# Mutations in a nanobody designed against a hydrogenase maturation protease

Target, the hydrogenase maturation protease of Oscillatoria sp. FACHB-1407: MNVNTVNQTILVIGYGNSLRGDDGVGPHIASHVATWKIPHVEAIAVQQLTPDLAERLIEVDLVIFVDANLTHTKTVQVCPITISDSGMVTGHWCEPSILLAITQALYGHHPKAWWVTVPGSNFDLGETFSALIQQEINVALEAIHHLIQTARTTLYMKLE

Starting nanobody, numbered sequentially along the chain: QVQLVESGGGLVQAGASLRLSCAASGSIDEFNFWVMGWYRQAPGKQRELVAAILDDGSIPNYADSVKGRFTISRDRAKNMVYLQMNSLKPEDTAVYYCNFKGVRTPGTEDSWGQGTQVTVSS

Here is the predicted structure of the unmutated complex.
Amino acid sequence: MNVNTVNQTILVIGYGNSLRGDDGVGPHIASHVATWKIPHVEAIAVQQLTPDLAERLIEVDLVIFVDANLTHTKTVQVCPITISDSGMVTGHWCEPSILLAITQALYGHHPKAWWVTVPGSNFDLGETFSALIQQEINVALEAIHHLIQTARTTLYMKLE
Amino acid sequence: QVQLVESGGGLVQAGASLRLSCAASGSIDEFNFWVMGWYRQAPGKQRELVAAILDDGSIPNYADSVKGRFTISRDRAKNMVYLQMNSLKPEDTAVYYCNFKGVRTPGTEDSWGQGTQVTVSS
């Protein structure tokens, strides 16, 4: 453990297809987070999660996955992702949990992880967001900001 | 279910090489993704990861203690995973276990071989 901020690195991964309406909200949110220019926070946008991202995951202390969800819920959901001691996925199966399981299997460890899902209603071809999801984008951004600030506060206390 | 059989262990002098093999069989094609790897356990110690590799061979990883000396590889045609161990040290003495961690829908698998002994004498 050292005094610099290497151990405070946070990665935000927004994923989804920007050409399919609300399915582009993950990449959109990641681009917005990048504009915050918070030290040691990186945000990337991808169309889908792939196993090669595991190398990026082992470089950070915290990862926040962001995507759209076509479900019955009407609110942003913020869920921690947990993996058993053996590296097996527990709870809900989702694309981020598969990537974390691969990361654990390859490297023997994984970062803390959160899954932020934004309720989408329009996944037709197009690059515009529905009015409903635009309101929920702000809720997701506030949630991500809170997760980042909580992680940074906890890490500073450990270093002191 | 996936079954794993290790081979290639033995007694060697320090500085020698060994190649471990692991044959995987069973319902491997049912998995969306899987990782095979080698773990080792010396007497009185916890089992530790030595090396692991993704199902398509594209992402190998190694414990720091073996980097530069050990190479993990796979033979896609034969469902085999190999661990080439060069410049062996007495500290490498352990039972080496092949491991398969797979994810399919639904479910996961964490399968282990019976182990093969590697003994490195000074």
């Amino acid at each position: 453990m050292n005094v610099n901020t290497v151990n405070q690195t946070i990665l935000v991964i927004g994923y989804g297809n920007s050409l399919r309406g609300d399915d582009g909200v993950g990449p959109h949110i990641a681009s917005h987070v990048a504009t915050w220019k918070i030290p040691h926070v990186e945000a990337i946008a991808v169309q889908q999660l792939t196993p090669d991202l595991a190398e990026r995951l082992i470089e950070v202390d915290l990862v926040i996955f962001v995507d759209a969800n076509l479900t019955h819920t009407k609110t942003v959901q913020v869920c921690p992702i947990t993996i058993s001691d053996s590296g097996m996925v527990t709870g809900h199966w989702c694309e981020p949990s598969i990537l974390l399981a691969i990361t654990q299997a390859l490297y023997g460890h994984h970062p803390k992880a959160w899954w932020v899902t934004v309720p989408g209603s329009n996944f037709d071809l197009g690059e515009t967001f529905s009015a409903l999801i635009q309101q929920e984008i702000n809720v997701a951004l506030e949630a991500i900001h809170h997760l980042i600030q909580t992680a940074r506060t906890t890490l500073y206390m450990k270093l002191e | 279910q996936v079954q794993l059989v290790e081979s290639g262990g033995g007694l060697v002098q320090a500085g020698a090489s060994l190649r471990l093999s692991c044959a995987a069989s069973g319902s491997i094609d049912e998995f969306n993704f899987w990782v095979m790897g080698w773990y080792r356990q010396a007497p009185g110690k916890q089992r530790e990861l030595v090396a692991a590799i993704l199902d398509d061979g594209s992402i190998p990883n190694y414990a720091d203690s073996v980097k530069g000396r050990f190479t993990i590889s796979r033979d896609r045609a034969k469902n085999m995973v190999y661990l080439q161990m060069n410049s062996l040290k007495p500290e490498d003495t352990a039972v080496y276990y092949c491991n398969f961690k797979g994810v399919r829908t639904p479910g996961t698998e964490d399968s282990w071989g019976q182990g093969t002994q590697v003994t490195v004498s000074s």

No measurements enter this account, and all structures and outcomes are computed predictions.

## L54A and D110T

Here L54A with D110T sharply lowered predicted binding, and no reliable complex emerged. Binder L54, in CDR2, had rested against target P51, whereas D110, in CDR3, had no stable partner. Shortening the leucine plausibly removed useful nonpolar contact, although neither mutation was tested alone.

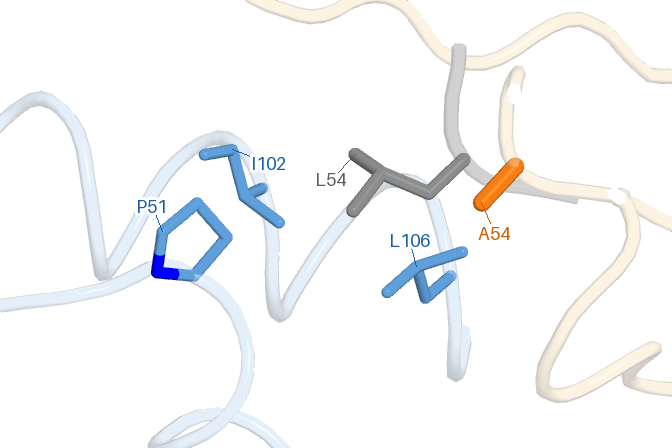
L54A near target P51, I102 and L106, with the old side chain gray, the new one orange and target residues blue. Each close-up shows one of several predicted models, with close polar atoms joined by dashes; the text counts only contacts that most of the models share.

## V103L and G107D

In the V103L/G107D variant, the binder's predicted hold was essentially unchanged. The longer side chain at CDR3 position 103 kept target A101 but exchanged I98 for I102, and binder T105 gained contact with target W93. Neither residue at binder position 107 engaged the target steadily. The nonpolar contacts appeared to have shifted without net benefit, and the incumbent remained.

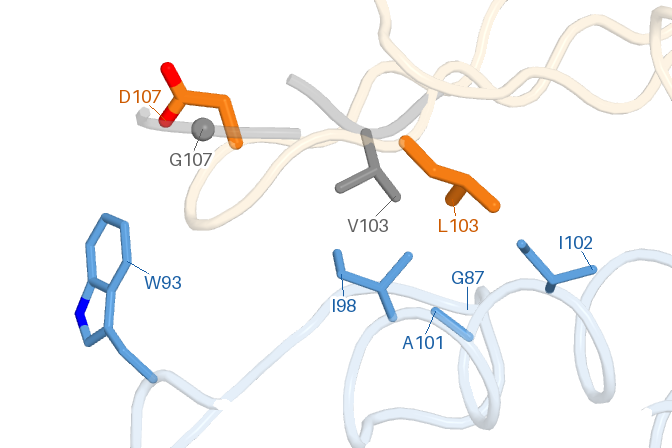
V103L and G107D near target W93, I98, A101 and I102.

## N61Y and V103Y

The binder with N61Y and V103Y was predicted to bind far less avidly than the incumbent and could not be placed with confidence. Binder N61, in CDR2, had hydrogen-bonded to the backbone of target L106 and lain against Y107, while V103 had met target I98 and A101. A bulky ring might have disrupted either site.

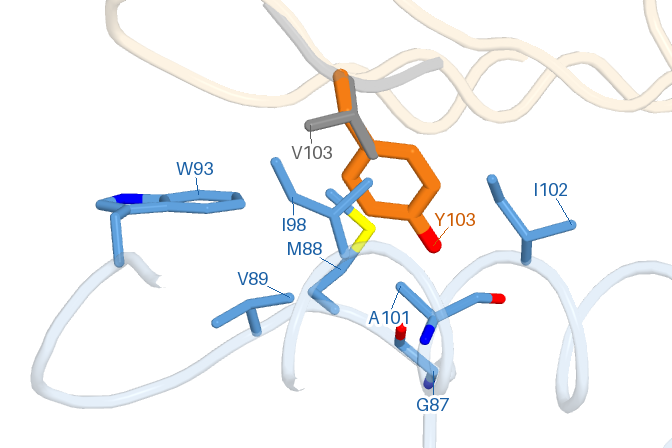
V103Y, overlaid on the earlier pose, near target W93, I98, A101 and I102.

## F33G and I59T

What F33G and I59T did to predicted binding was reduce it greatly. Glycine gave up the contacts of the CDR1 phenylalanine with target P51, I98 and I102. In CDR2, I59 had covered target P51, D52 and L106, but threonine only grazed L106 and Y107. New contacts from binder L54, V103 and R104 apparently could not replace the lost nonpolar surface.

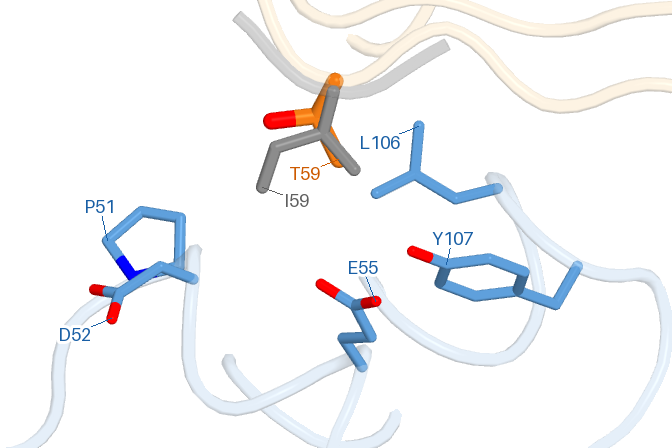
I59T near target P51, D52, L106 and Y107.

## V35G and I53Y

The V35G/I53Y variant's predicted grip was much looser than before, with no dependable binding mode. Binder V35, in CDR1, had sat against target A105 and L106, while I53, in CDR2, only brushed L106. Glycine may have left a cavity, or the tyrosine may have disturbed CDR2.

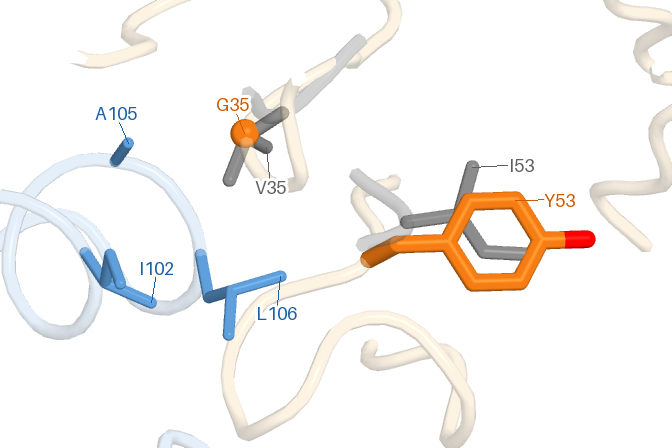
V35G and I53Y, overlaid on the earlier pose, near target I102, A105 and L106.

## A52F and I59L

Here A52F with I59L lowered predicted binding severely and left the complex uncertain. Both CDR2 residues had contacted target L106, with I59 also reaching P51 and D52. Crowding was a plausible cause, since phenylalanine needs much more room than alanine.

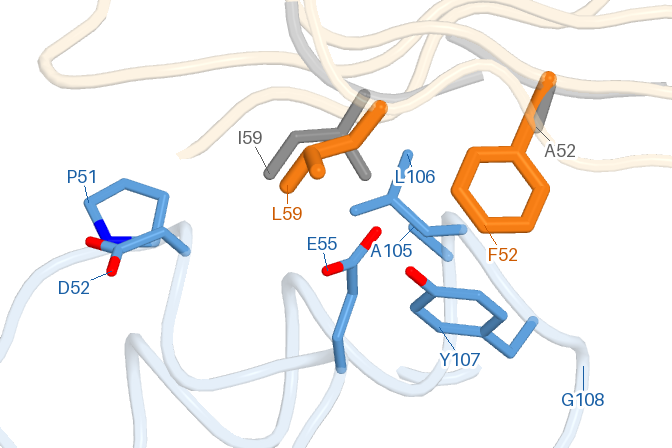
A52F and I59L, overlaid on the earlier pose, near target P51, D52 and L106.

## F33Y and P60I

In the F33Y/P60I variant, the predicted hold was stronger, and it became the incumbent. Tyrosine preserved the aromatic packing against target P51, I98 and I102. Binder position 60, in CDR2, had no lasting contact before or after, and I59 lost target D52. The contacts did not explain the gain.

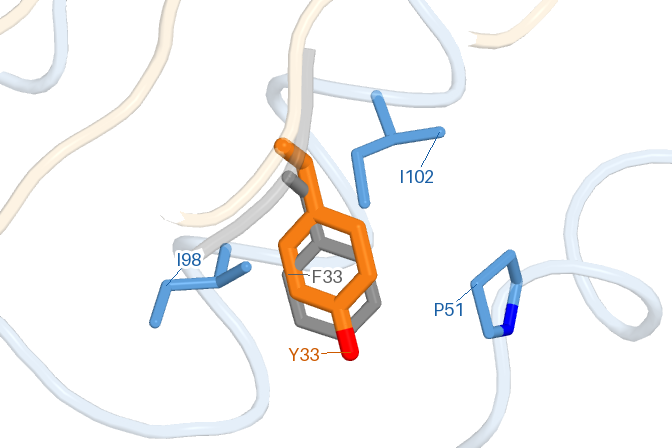
F33Y near target P51, I98 and I102.

## Y33G, L54N and I59T

The binder with Y33G, L54N and I59T was expected to bind far less avidly than the incumbent, and its placement was unreliable. The original residues had covered target P51, I98, I102 and L106. Removing the ring and making both CDR2 side chains polar probably left too little to bury this hydrophobic patch.

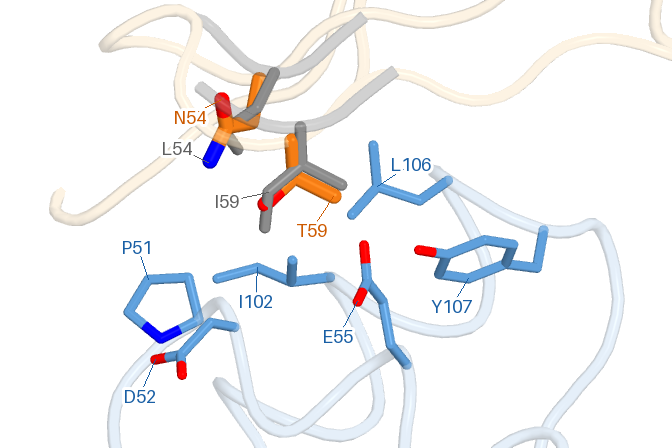
L54N and I59T near target P51, I102 and L106.

## V35L, N61D and K101R

Together, V35L, N61D and K101R greatly reduced predicted binding, yielding no credible complex. Leucine added bulk beside target A105 and L106, and arginine replaced a CDR3 lysine that had touched target S86 and A105. Aspartate lacks asparagine's side-chain hydrogen-bond donor, so it may have forfeited the bond to the target L106 backbone.

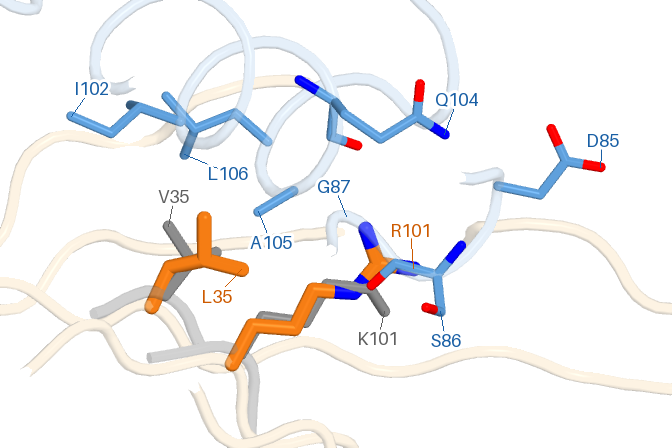
V35L and K101R, overlaid on the earlier pose, near target S86, A105 and L106.

## N61L and P106T

The N61L/P106T variant's predicted grip was far looser, and its position on the target was unresolved. Binder P106, in CDR3, had made no consistent contact, so suspicion fell on position 61. Leucine resembles asparagine in size, but its side chain cannot hydrogen-bond to target L106.

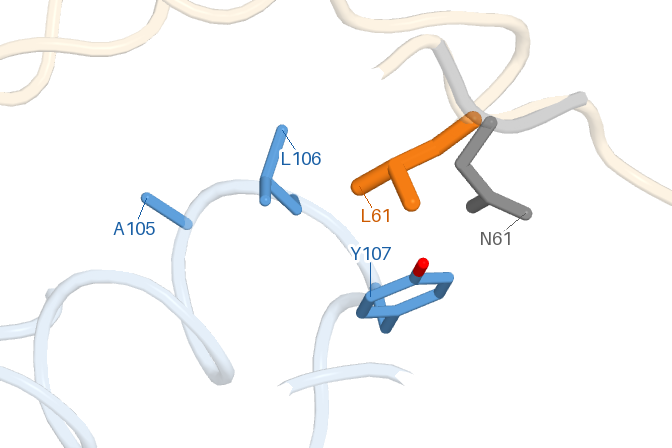
N61L, overlaid on the earlier pose, near target A105, L106 and Y107.

## K101Q and R104N

Here K101Q with R104N raised predicted binding, and both were carried forward. Glutamine kept target A105 but not S86, while binder position 104 still only skimmed target W93. Binder V103 gained contact with target A101, and T105 with W93. Shedding two long, positively charged side chains may have let CDR3 settle against this nonpolar surface.

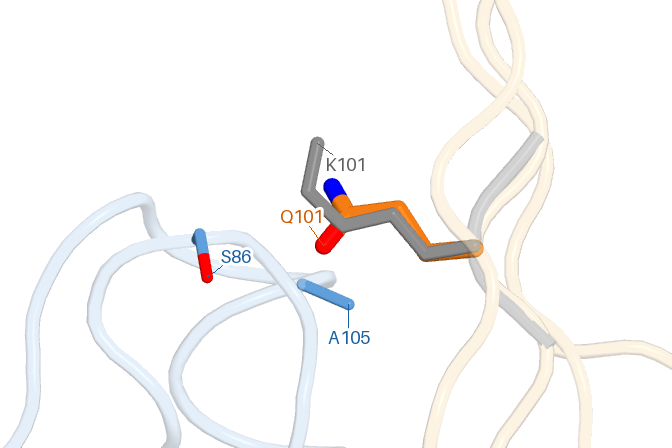
K101Q near target S86 and A105.

## N61I and P106L

In the N61I/P106L variant, the predicted hold was much weaker, with no trustworthy arrangement of the chains. In the incumbent, binder N61 had hydrogen-bonded to target L106, and binder P106 had formed a backbone hydrogen bond with target W93. Isoleucine could not supply the former bond, and replacing proline may have altered the loop supporting the latter.

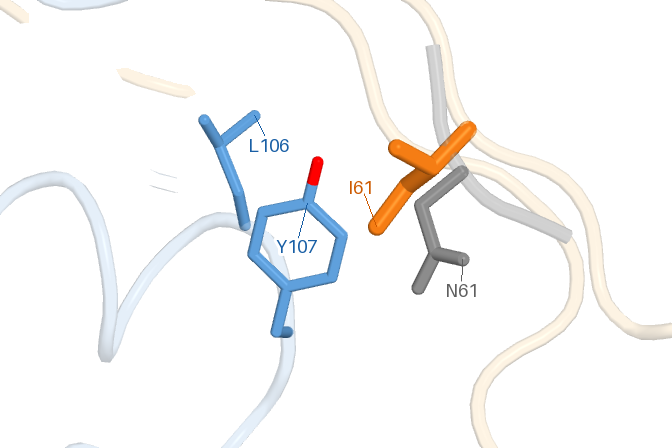
N61I near target L106 and Y107.

## V103I, P106Y and T108V

The binder with V103I, P106Y and T108V was predicted to bind more avidly than the incumbent, which it replaced. Isoleucine kept target I98 and A101 and extended to W93 and I102, while binder V108 maintained packing against W93. Binder Y106 lost proline's backbone bond and only grazed W93, but N104 and T105 formed backbone hydrogen bonds to it, T105 giving up its packing contact. Fuller nonpolar coverage and backbone pairing may both have contributed.

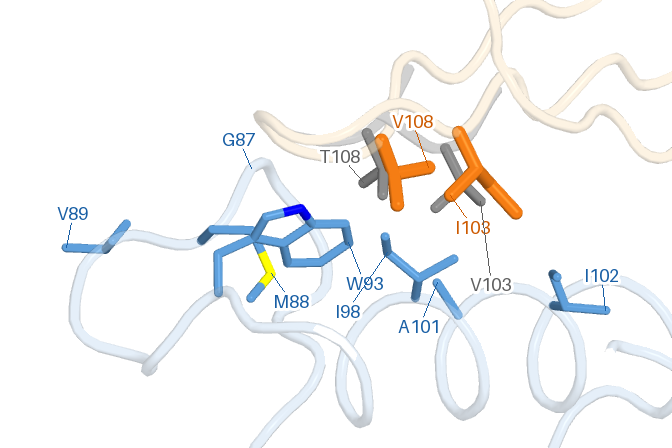
V103I and T108V near target W93, I98, A101 and I102.

## I59L, Q101D and Y106H

I59L, Q101D and Y106H did essentially nothing to predicted binding and were not retained. Leucine kept target L106 and added E55, aspartate still met target A105, and histidine, like tyrosine, only brushed target W93. The tolerance of I59L here suggested that A52F had been the more damaging member of the earlier pair.

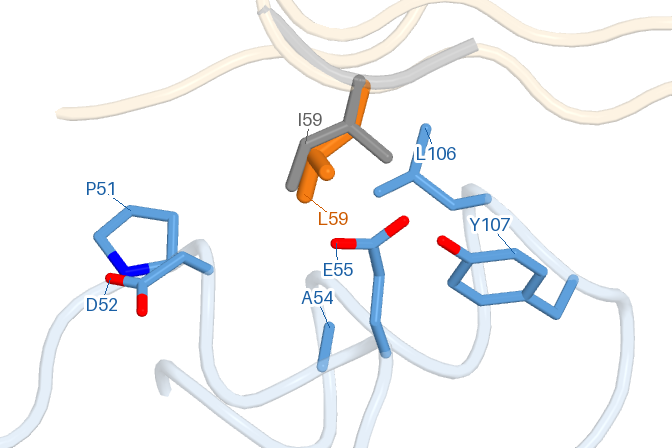
I59L near target E55 and L106.

## I59V, N61D and T105E

The I59V/N61D/T105E variant's predicted grip was far looser than before, and no convincing complex formed. Valine shortened a side chain that had met target L106, and glutamate introduced charge where the binder backbone had bonded to target W93. Aspartate again removed the amide at position 61, a feature shared by every N61 replacement, although none was isolated.

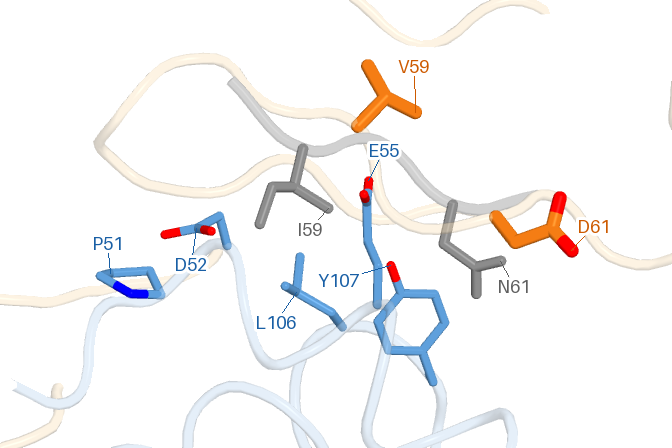
N61D and I59V, overlaid on the earlier pose, near target L106 and Y107.

## N32S and I59M

Here N32S with I59M kept predicted binding about level, so the incumbent stood. Binder position 32, in CDR1, had no persistent contact either way. Methionine reached beyond target L106 to P51, D52 and E55, and binder N61 gained packing against L106. The wider contact brought no evident benefit, perhaps because the acidic residues offer little to a nonpolar side chain.

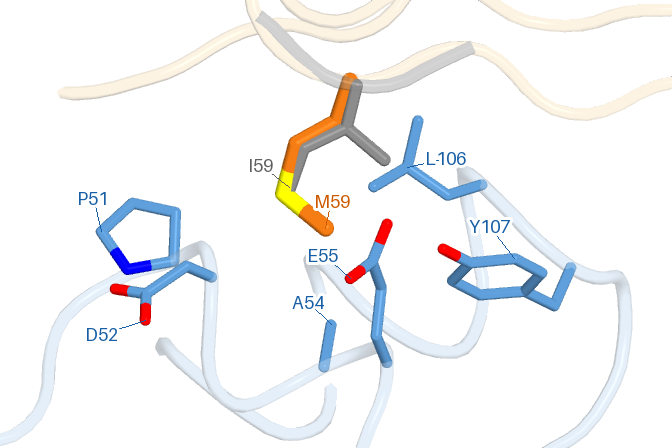
I59M near target P51, D52, E55 and L106.

## V35T and G107H

In the V35T/G107H variant, the predicted hold was much weaker. Threonine still contacted target A105 and L106, but brought a hydroxyl to a nonpolar site. Binder H107, like the glycine, only skirted target W93, yet binder N104 lost its backbone bond to that residue. Either burial of a polar group or a shift in CDR3 could have been responsible.

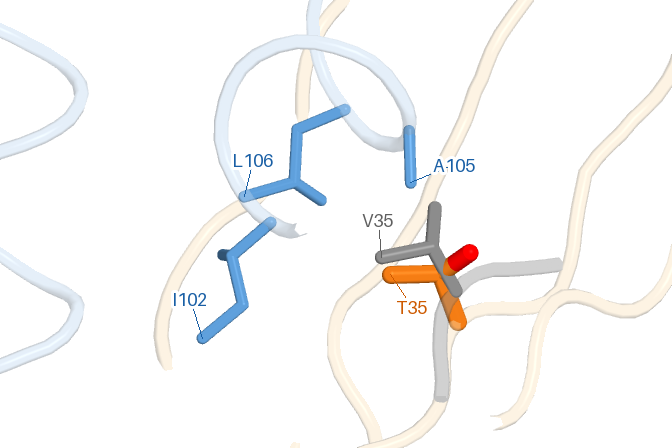
V35T near target I102, A105 and L106.

## What the predictions favored

The best design carried F33Y, P60I, K101Q, R104N, V103I, P106Y and T108V. Its interface was modelled with confidence, and its predicted binding far exceeded that of the starting nanobody.

Final sequence: QVQLVESGGGLVQAGASLRLSCAASGSIDEFNYWVMGWYRQAPGKQRELVAAILDDGSIINYADSVKGRFTISRDRAKNMVYLQMNSLKPEDTAVYYCNFQGINTYGVEDSWGQGTQVTVSS

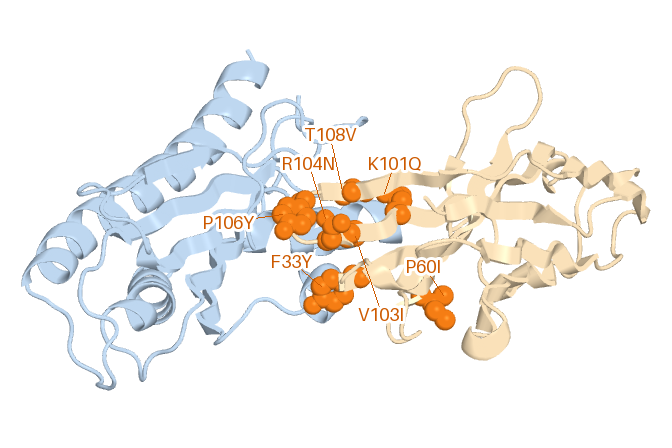
The final complex, with the target pale blue, the binder pale orange and side chains differing from the start as orange spheres.

The predictions favored close nonpolar coverage of the target's helical residues: an aromatic at binder position 33 against P51, I98 and I102, valine at 35 against A105 and L106, and alanine at 52 against L106. Binder position 59 accepted isoleucine, leucine or methionine, and framework L49 lay against target Y107. In CDR3, the favored combination placed glutamine at 101 and isoleucine at 103, with V108 and the backbone of N104 and T105 engaging target W93. Asparagine at binder position 61 supplied the hydrogen bond to target L106.

The predictions disfavored variants that replaced N61 or V35, removed the ring at binder position 33, enlarged A52, or shortened L54 or I59. Because mutations always came in groups, these preferences for individual positions remain inferences.